The binder, an antibody Fv, covered a surface of the HicB-like antitoxin of toxin-antitoxin system domain-containing protein that ran from a helix across neighbouring strands and loops. VH lay mainly along the helix, where acidic side chains flanked nonpolar ones, and VL lay over the strands and their loops. None of these binders was made or assayed, so all structures and binding effects are predictions.

Target sequence: MQKYLVIFEKADNNYSAYSPDIPGCIATGTTRKEAEKNIKEAINLHLEGLTSDGLPAPEPSSSTEYIEV

Starting design: VH: QVQLVQSGAEVKKPGASVKVSCKASGYTSTGYLIHWVRQAPGQGLEWMGYINFYSGNTSYHQNFKDRVTMTRDTSISTAYMELSRLRSDDTAVYYCAREPHRYYTVQYFDIWGQGTTVTVSS VL: DIVMSQSPSSLSASVGDRVTITCKSSQSVLIKGLGINLLAWYQQKPGKSPKLLIYWASNRASGVPDRFSGSGSGTDFTLTISSLQPEDFATYYCQQGWNGYTFGQGTKLEIK

Predicted complex (target, then binder):
């Protein structure tokens, strides 16, 4: 089981999602929940492409923190 | 070399259905989205929907959701678009197009089929 | 749907001219954290299928001559042909991928 950090951005009336550890893996949705579903599907497709070419999955290496200032 | 080859031209009567095929060659992966885009005579491009070639999941533009079905057969690398209850304003060239998804999501179409002319007339 | 508006609808130019075509989206197509605009440009010659020229606003697709360039961010985008060639006679479309997939109405470029 692999976990990848996903960042969601809200803009106007949509959401975008991406993972810092999988460059170019992007999804959108009209709700946060739809964007989450779509980024999960995009990551799975990305990993399937790597497996099909005999390449290893990228190692998750990102983390996040909120810093009080 | 990756190519998308579509089935030949169709002439249909109103109320009928049409099924257009799109065969991919040169692929080494099933991770691509296949989109369908149509172009009425003298008009611009209209996105209809896509099929995820690996999962079979689909997403349709709401203008077509009640009449379109997109399928695929992974054993022959072929996607299909079926449009039912045809009207004369469905006369158009229908394109399949690939959203490349090799190692990342891109949101553009890098390879297009040659197009399939569908004519709907009495 | 995000509306994509192209300008001009048509233009005529001479071989060697610098040509610019603009595309405006009704809302931003920028992913701020990545610096990526989900905006592409396509060329379509009469009787042919569209061909990808520019992806993510400014990246040339493989095999596209370097006289084609894209610029812009957010809602305002430009396709530039730096020195027009006879084979550049075509209709050009922008396309957003931020919310669904929507094409601009096209810009027809005629060579004098």
């Amino acid at each position: 089981m692999q976990k990848y950090l996903v960042i969601f951005e809200k803009a106007d009336n949509n959401y975008s999602a991406y993972s810092p550890d999988i460059p170019g893996c992007i999804a959108t949705g009209t709700t946060r929940k739809e964007a989450e579903k779509n980024i999960k599907e995009a990551i799975n497709l990305h990993l399937e492409g790597l497996t099909s070419d005999g390449l290893p999955a990228p190692e998750p290496s990102s983390s996040t923190e909120y810093i009080e200032v | 070399q990756v190519q998308l080859v579509q089935s030949g031209a169709e002439v249909k009567k109103p109320g009928a259905s049409v099924k257009v095929s799109c065969k991919a060659s040169g692929y080494t992966s099933t991770g691509y989205l296949i989109h369908w885009v149509r172009q009425a005579p003298g008009q611009g491009l209209e996105w209809m929907g896509y099929i995820n070639f690996y999962s079979g999941n689909t997403s349709y533009h709401q203008n077509f959701k009640d009449r379109v079905t997109m399928t695929r057969d992974t054993s022959i690398s072929t996607a299909y678009m079926e449009l039912s209850r045809l009207r004369s304003d469905d006369t158009a060239v229908y394109y399949c197009a690939r959203e490349p998804h090799r190692y990342y999501t891109v949101q553009y179409f890098d390879i297009w089929g040659q197009g399939t002319t569908v004519t709907v007339s009495s | 749907d995000i509306v994509m508006s192209q300008s001009p609808s048509s233009l005529s130019a001479s071989v060697g001219d610098r040509v610019t075509i603009t595309c405006k989206s009704s809302q931003s197509v920028l992913i701020k954290g990545l610096g990526i605009n989900l905006l592409a440009w396509y060329q379509q010659k009469p009787g042919k299928s569209p061909k990808l020229l520019i992806y993510w606003a400014s990246n040339r697709a493989s095999g596209v001559p370097d006289r084609f360039s894209g610029s812009g961010s957010g809602t305002d985008f430009t396709l530039t042909i730096s020195s027009l060639q006879p084979e550049d006679f075509a209709t050009y479309y922008c396309q957003q991928g931020w919310n669904g997939y929507t094409f601009g109405q096209g810009t027809k470029l005629e060579i004098k």

Numbering is sequential along each chain. Binder residues carry the prefix VH or VL, and residues without a prefix belong to the target.

In the starting model, CDR-H2 met Glu41 and Glu48 on the helix. In CDR-H3, VH His101 rested against Ala42 and Leu45, VH Arg102 formed a salt bridge with Asp53, and VH Tyr103 lay against His46 and Leu50. Aliphatic side chains of CDR-L1 gathered around Tyr18 and Ile26, while CDR-L3 covered the loop bearing Asn14. This design served as the initial running best, and each mutant was made from, and compared with, the running best at that point.

VL L34Y left predicted binding essentially unchanged. Like the leucine, the tyrosine in CDR-L1 lay against Tyr18 and Ile26, and it added a hydrogen bond to the backbone of Gly24. That bond may only have repaid the cost of removing water from the hydroxyl. Leucine was retained.

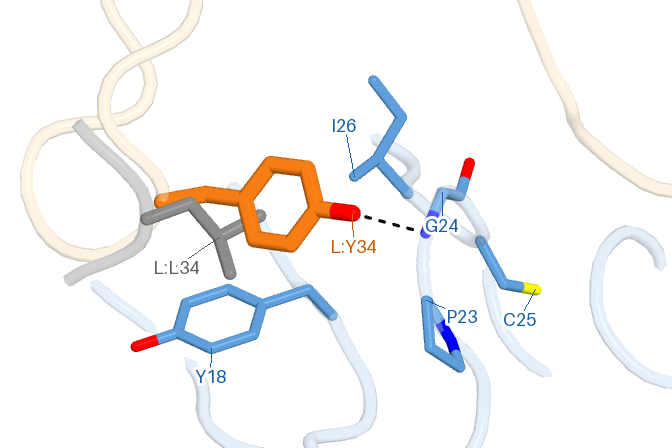
VL L34Y near Tyr18, Gly24 and Ile26, with the old side chain in gray, the new one in orange and target residues in blue. Only one of the repeated predictions is pictured each time, with dashes for its possible hydrogen bonds; the text counts only contacts that most of the models share.

With VL I31Y, the modelled interaction became much weaker. The isoleucine in CDR-L1 had fitted against Ser16, Tyr18 and Ile26, whereas the mutant could not be placed reliably on the target. Its contacts were therefore uncertain, though a plausible reading is that the ring was too large for the space over the strands.

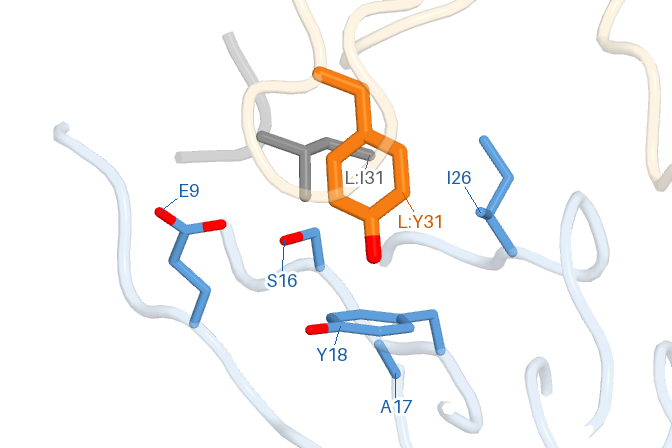
VL I31Y with the target's Ser16, Tyr18 and Ile26.

VH N52S improved predicted binding and was carried forward. Serine preserved the hydrogen bond that asparagine had made from CDR-H2 to Glu41, and nearby VH Ser55 now bonded to the same glutamate, although VH Tyr54 lost its contact with Glu48. The shorter side chain probably let the loop arrange its hydroxyls around the carboxylate.

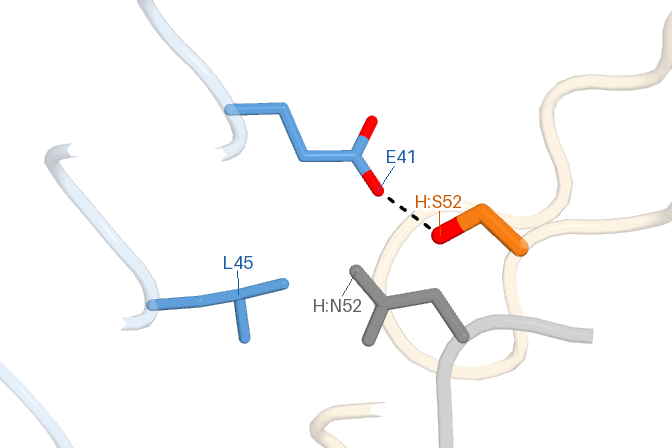
VH N52S beside the target's Glu41 and Leu45.

VH Q107R, in CDR-H3, was expected to hurt and was not kept. The glutamine's hydrogen bond to the Ile26 backbone gave way to one from arginine to Thr28. VH Thr105 also lost a bond to the Gly24 backbone, while VH Tyr54 regained Glu48. The longer, charged side chain seemed less suited to holding this loop against the target's main chain.

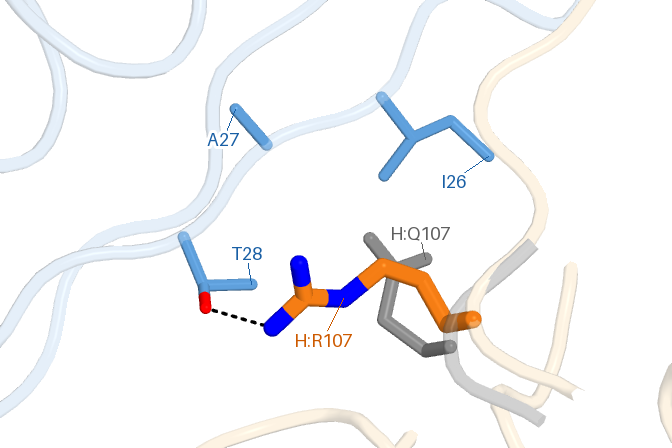
VH Q107R alongside target residues Ile26, Ala27 and Thr28.

The modelled interaction grew stronger with VL I31V, which joined VH N52S in the running best. Valine gave up Ile26 but stayed against Ser16 and Tyr18. Across the interface, VH Leu33 met Leu45, VH Tyr54 returned to Glu48, and the VH His101 backbone gained a hydrogen bond to His46. Together with the tyrosine result, this suggested a tight site where a smaller side chain let the whole Fv settle better.

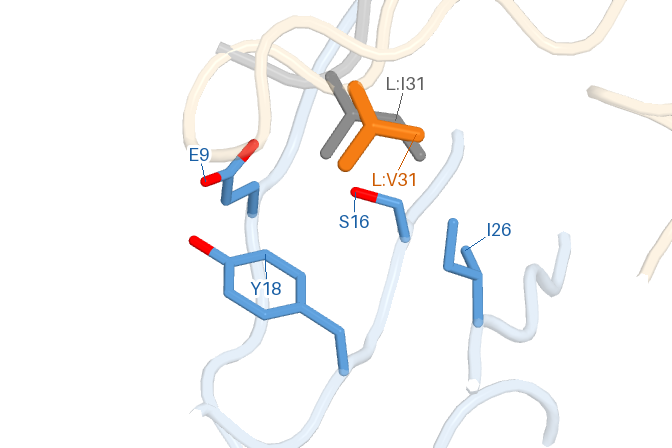
VL I31V shown with the target's Ser16, Tyr18 and Ile26.

VH V106E reduced predicted binding. The valine in CDR-H3 had leaned on Ile26, but the glutamate found no lasting partner, and the contacts of VH Leu33 with Leu45 and VL Trp98 with Asn14 were diminished as well. A carboxylate was probably a poor neighbour for the nonpolar Ile26, and valine stayed.

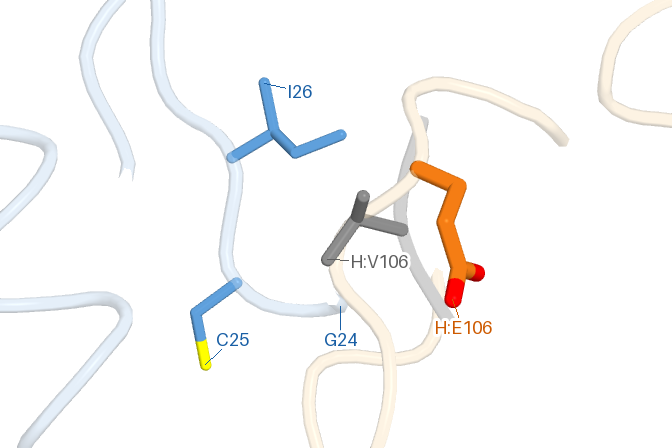
VH V106E near Gly24, Cys25 and Ile26 of the target.

VL W98E made no appreciable difference to predicted binding and was not adopted. Tryptophan had spread from CDR-L3 over Ala11, Asn14, Ser16 and Thr28. Glutamate packed only against Asn14, but it hydrogen-bonded to that residue and preserved the bonds from its own backbone to Asn14 and Thr28. VL Gln27 also gained bonds to Asn13 and Asn14, so polar contacts may have offset the lost packing.

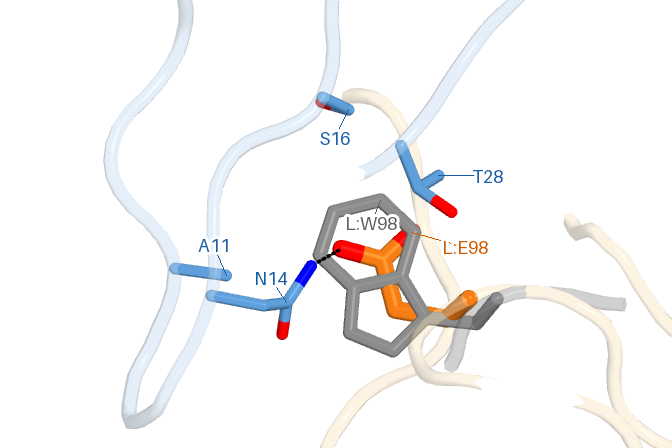
VL W98E among target residues Ala11, Asn14, Ser16 and Thr28.

For VH Y54W, predicted binding was about the same, and tyrosine remained. Either ring reached from CDR-H2 across Asn44, Leu45 and Glu48, and tryptophan extended to Glu41 as well. The tyrosine apparently already covered the useful part of this helix face.

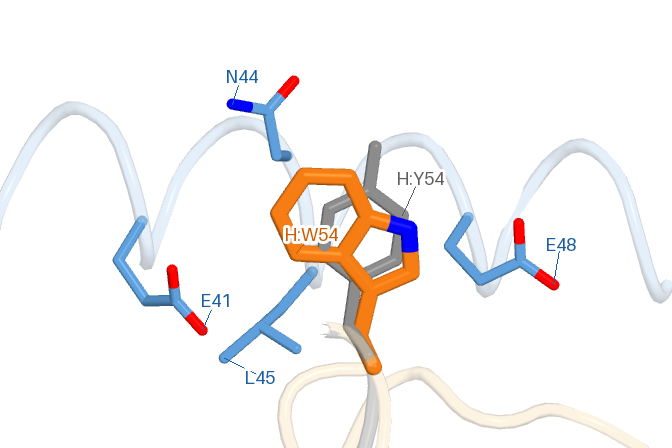
VH Y54W with the target's Glu41, Asn44, Leu45 and Glu48.

VH Y32I was expected to hurt considerably and was set aside. This CDR-H1 position only grazed Leu45 with either side chain, so its direct contacts did not explain the result. Elsewhere, VH Tyr103 shifted from Leu55 to Gly49, and VL Trp56 left Gly24. The tyrosine may have supported the neighbouring binder loops.

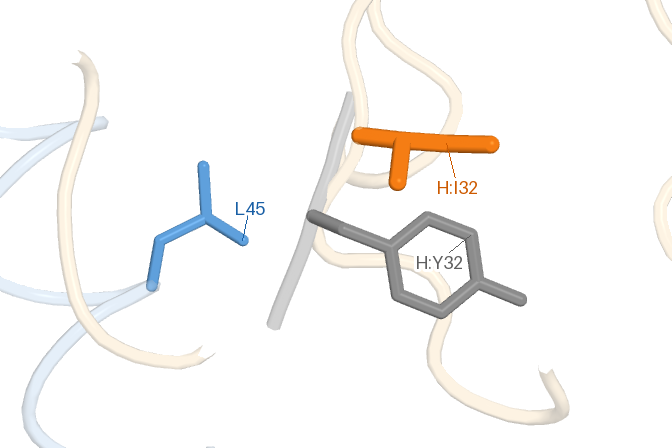
VH Y32I and the target's Leu45.

VH G31I, also in CDR-H1, made the modelled interaction far weaker. Glycine had just skimmed Leu45, Glu48 and Gly49, whereas isoleucine packed against Leu45 and Glu48, and the VH His101 backbone lost a bond to His46. The added packing thus brought no net benefit, perhaps because a branched side chain crowded the helix or strained the loop. Glycine was kept.

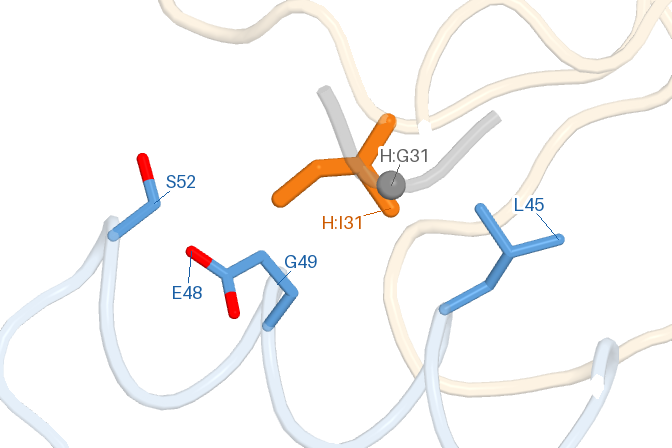
VH G31I next to target residues Leu45, Glu48, Gly49 and Ser52.

VL W98F was expected to help, and it entered the running best. Phenylalanine still covered Ala11, Asn14 and Ser16, and its backbone still bonded to Asn14 and Thr28, though the ring no longer reached Thr28. VL Gln27 gained a hydrogen bond to Asn13. The smaller ring may have combined most of tryptophan's packing with some of the access for VL Gln27 seen with glutamate.

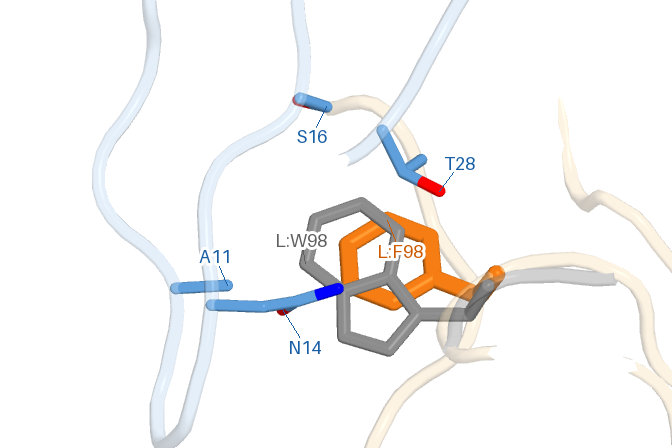
VL W98F beside the target's Ala11, Asn14, Ser16 and Thr28.

Predicted binding fell sharply with VH Y54I, which was discarded. Where tyrosine had spanned Asn44, Leu45 and Glu48, isoleucine reached only Leu45. VH Leu33 also came away from Leu45, and VH Val106 from Ile26. Since tryptophan had been tolerated, the position appeared to need a broad aromatic face, which hydrophobicity alone could not replace.

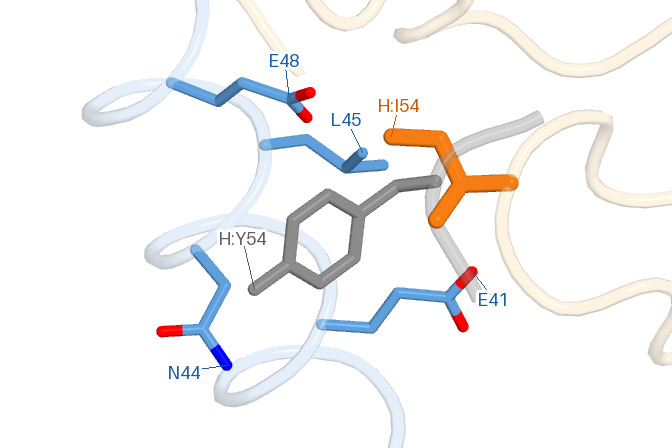
VH Y54I near Glu41, Asn44, Leu45 and Glu48 of the target.

VH Y27N weakened the modelled interaction and was not retained. The tyrosine in CDR-H1 had only brushed Gly49 and Ser52, and asparagine made no persistent contact. Farther away, VH Val106 lost Ile26 and VL Trp56 lost Gly24, while VH Tyr103 and VH Thr105 gained contacts. These mixed changes gave no clear cause, although the ring may have helped to shape its own loop.

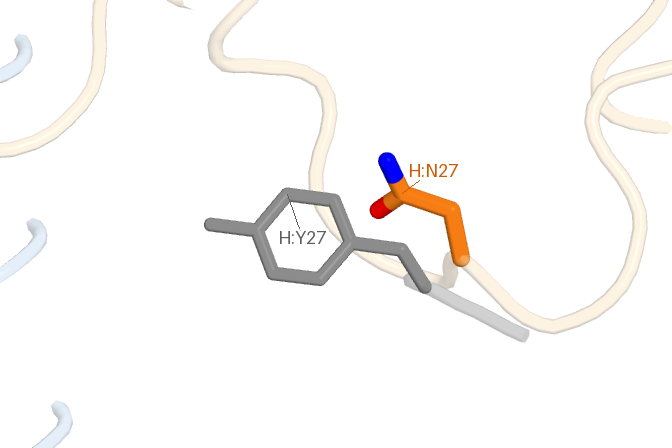
VH Y27N, with the old binder laid onto the new pose and no target residue close enough to be drawn.

With VH H101F, predicted binding was reduced, so histidine remained in CDR-H3. Phenylalanine kept Ala42 and Leu45 and added Glu41, but the hydrogen bond between its main chain and that of His46 was lost. VH Leu33, VH Val106 and VL Trp56 lost packing too, despite gains elsewhere. The smaller, more polar histidine probably fitted the helix with less disturbance to its neighbours.

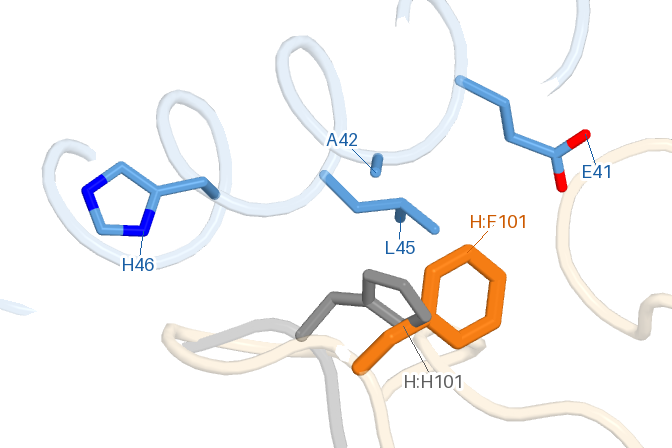
VH H101F with target residues Glu41, Ala42, Leu45 and His46.

VH S52Q was expected to hurt, and serine was kept. Glutamine lay against Glu41 and Leu45 but lacked serine's hydrogen bond to Glu41, while VH Leu33 lost Leu45 and VH Tyr54 lost Asn44. Serine had now outranked both amides, consistent with a site that had room for only a short hydrogen-bond donor.

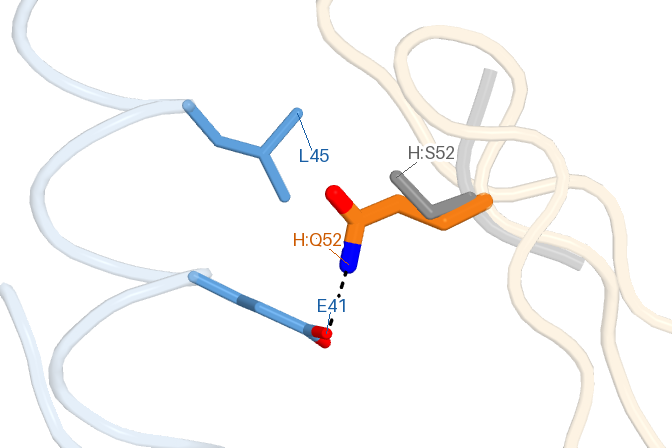
VH S52Q alongside the target's Glu41 and Leu45.

The best design of the series was VH N52S + VL I31V + VL W98F. Its predicted binding was much improved over the start, and its interface was modelled with confidence.

Final design: VH: QVQLVQSGAEVKKPGASVKVSCKASGYTSTGYLIHWVRQAPGQGLEWMGYISFYSGNTSYHQNFKDRVTMTRDTSISTAYMELSRLRSDDTAVYYCAREPHRYYTVQYFDIWGQGTTVTVSS VL: DIVMSQSPSSLSASVGDRVTITCKSSQSVLVKGLGINLLAWYQQKPGKSPKLLIYWASNRASGVPDRFSGSGSGTDFTLTISSLQPEDFATYYCQQGFNGYTFGQGTKLEIK

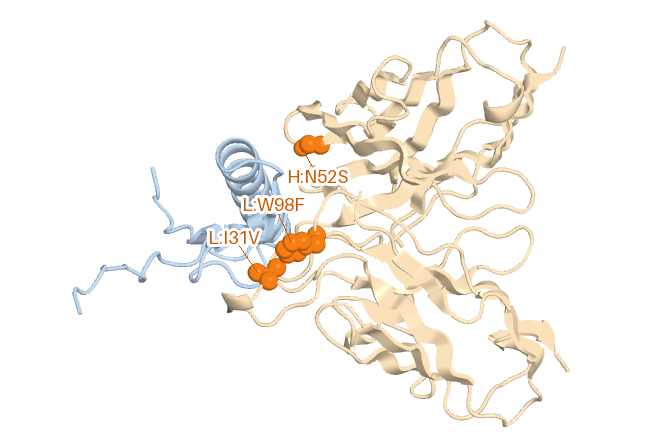
The whole final complex, with the target in pale blue, the binder in pale orange and the side chains that differ from the start as orange spheres.

Along the target's helix, the predictions favored a short hydroxyl side chain at VH 52, bonding to Glu41 together with VH Ser55, and an aromatic ring at VH 54 across Asn44, Leu45 and Glu48. Histidine was preferred to phenylalanine at VH 101, next to Ala42 and Leu45. VH Leu33, VH Tyr103 and the salt bridge from VH Arg102 to Asp53 completed this side, though these residues were never varied.

Over the strands and loops, the predictions favored a small aliphatic residue at VL 31, a nonpolar one at VH 106 against Ile26, glutamine at VH 107 for the Ile26 backbone, and phenylalanine at VL 98. VL Leu34, VL Ile36 and VL Leu38 supplied the rest of the nonpolar cover for Ile26. The models argued against bulk at VL 31, VH 31 or VH 52, against glutamate at VH 106 or arginine at VH 107, and against giving up the ring at VH 54. They also favored keeping VH Tyr27, VH Gly31 and VH Tyr32, which hardly met the target yet were costly to replace.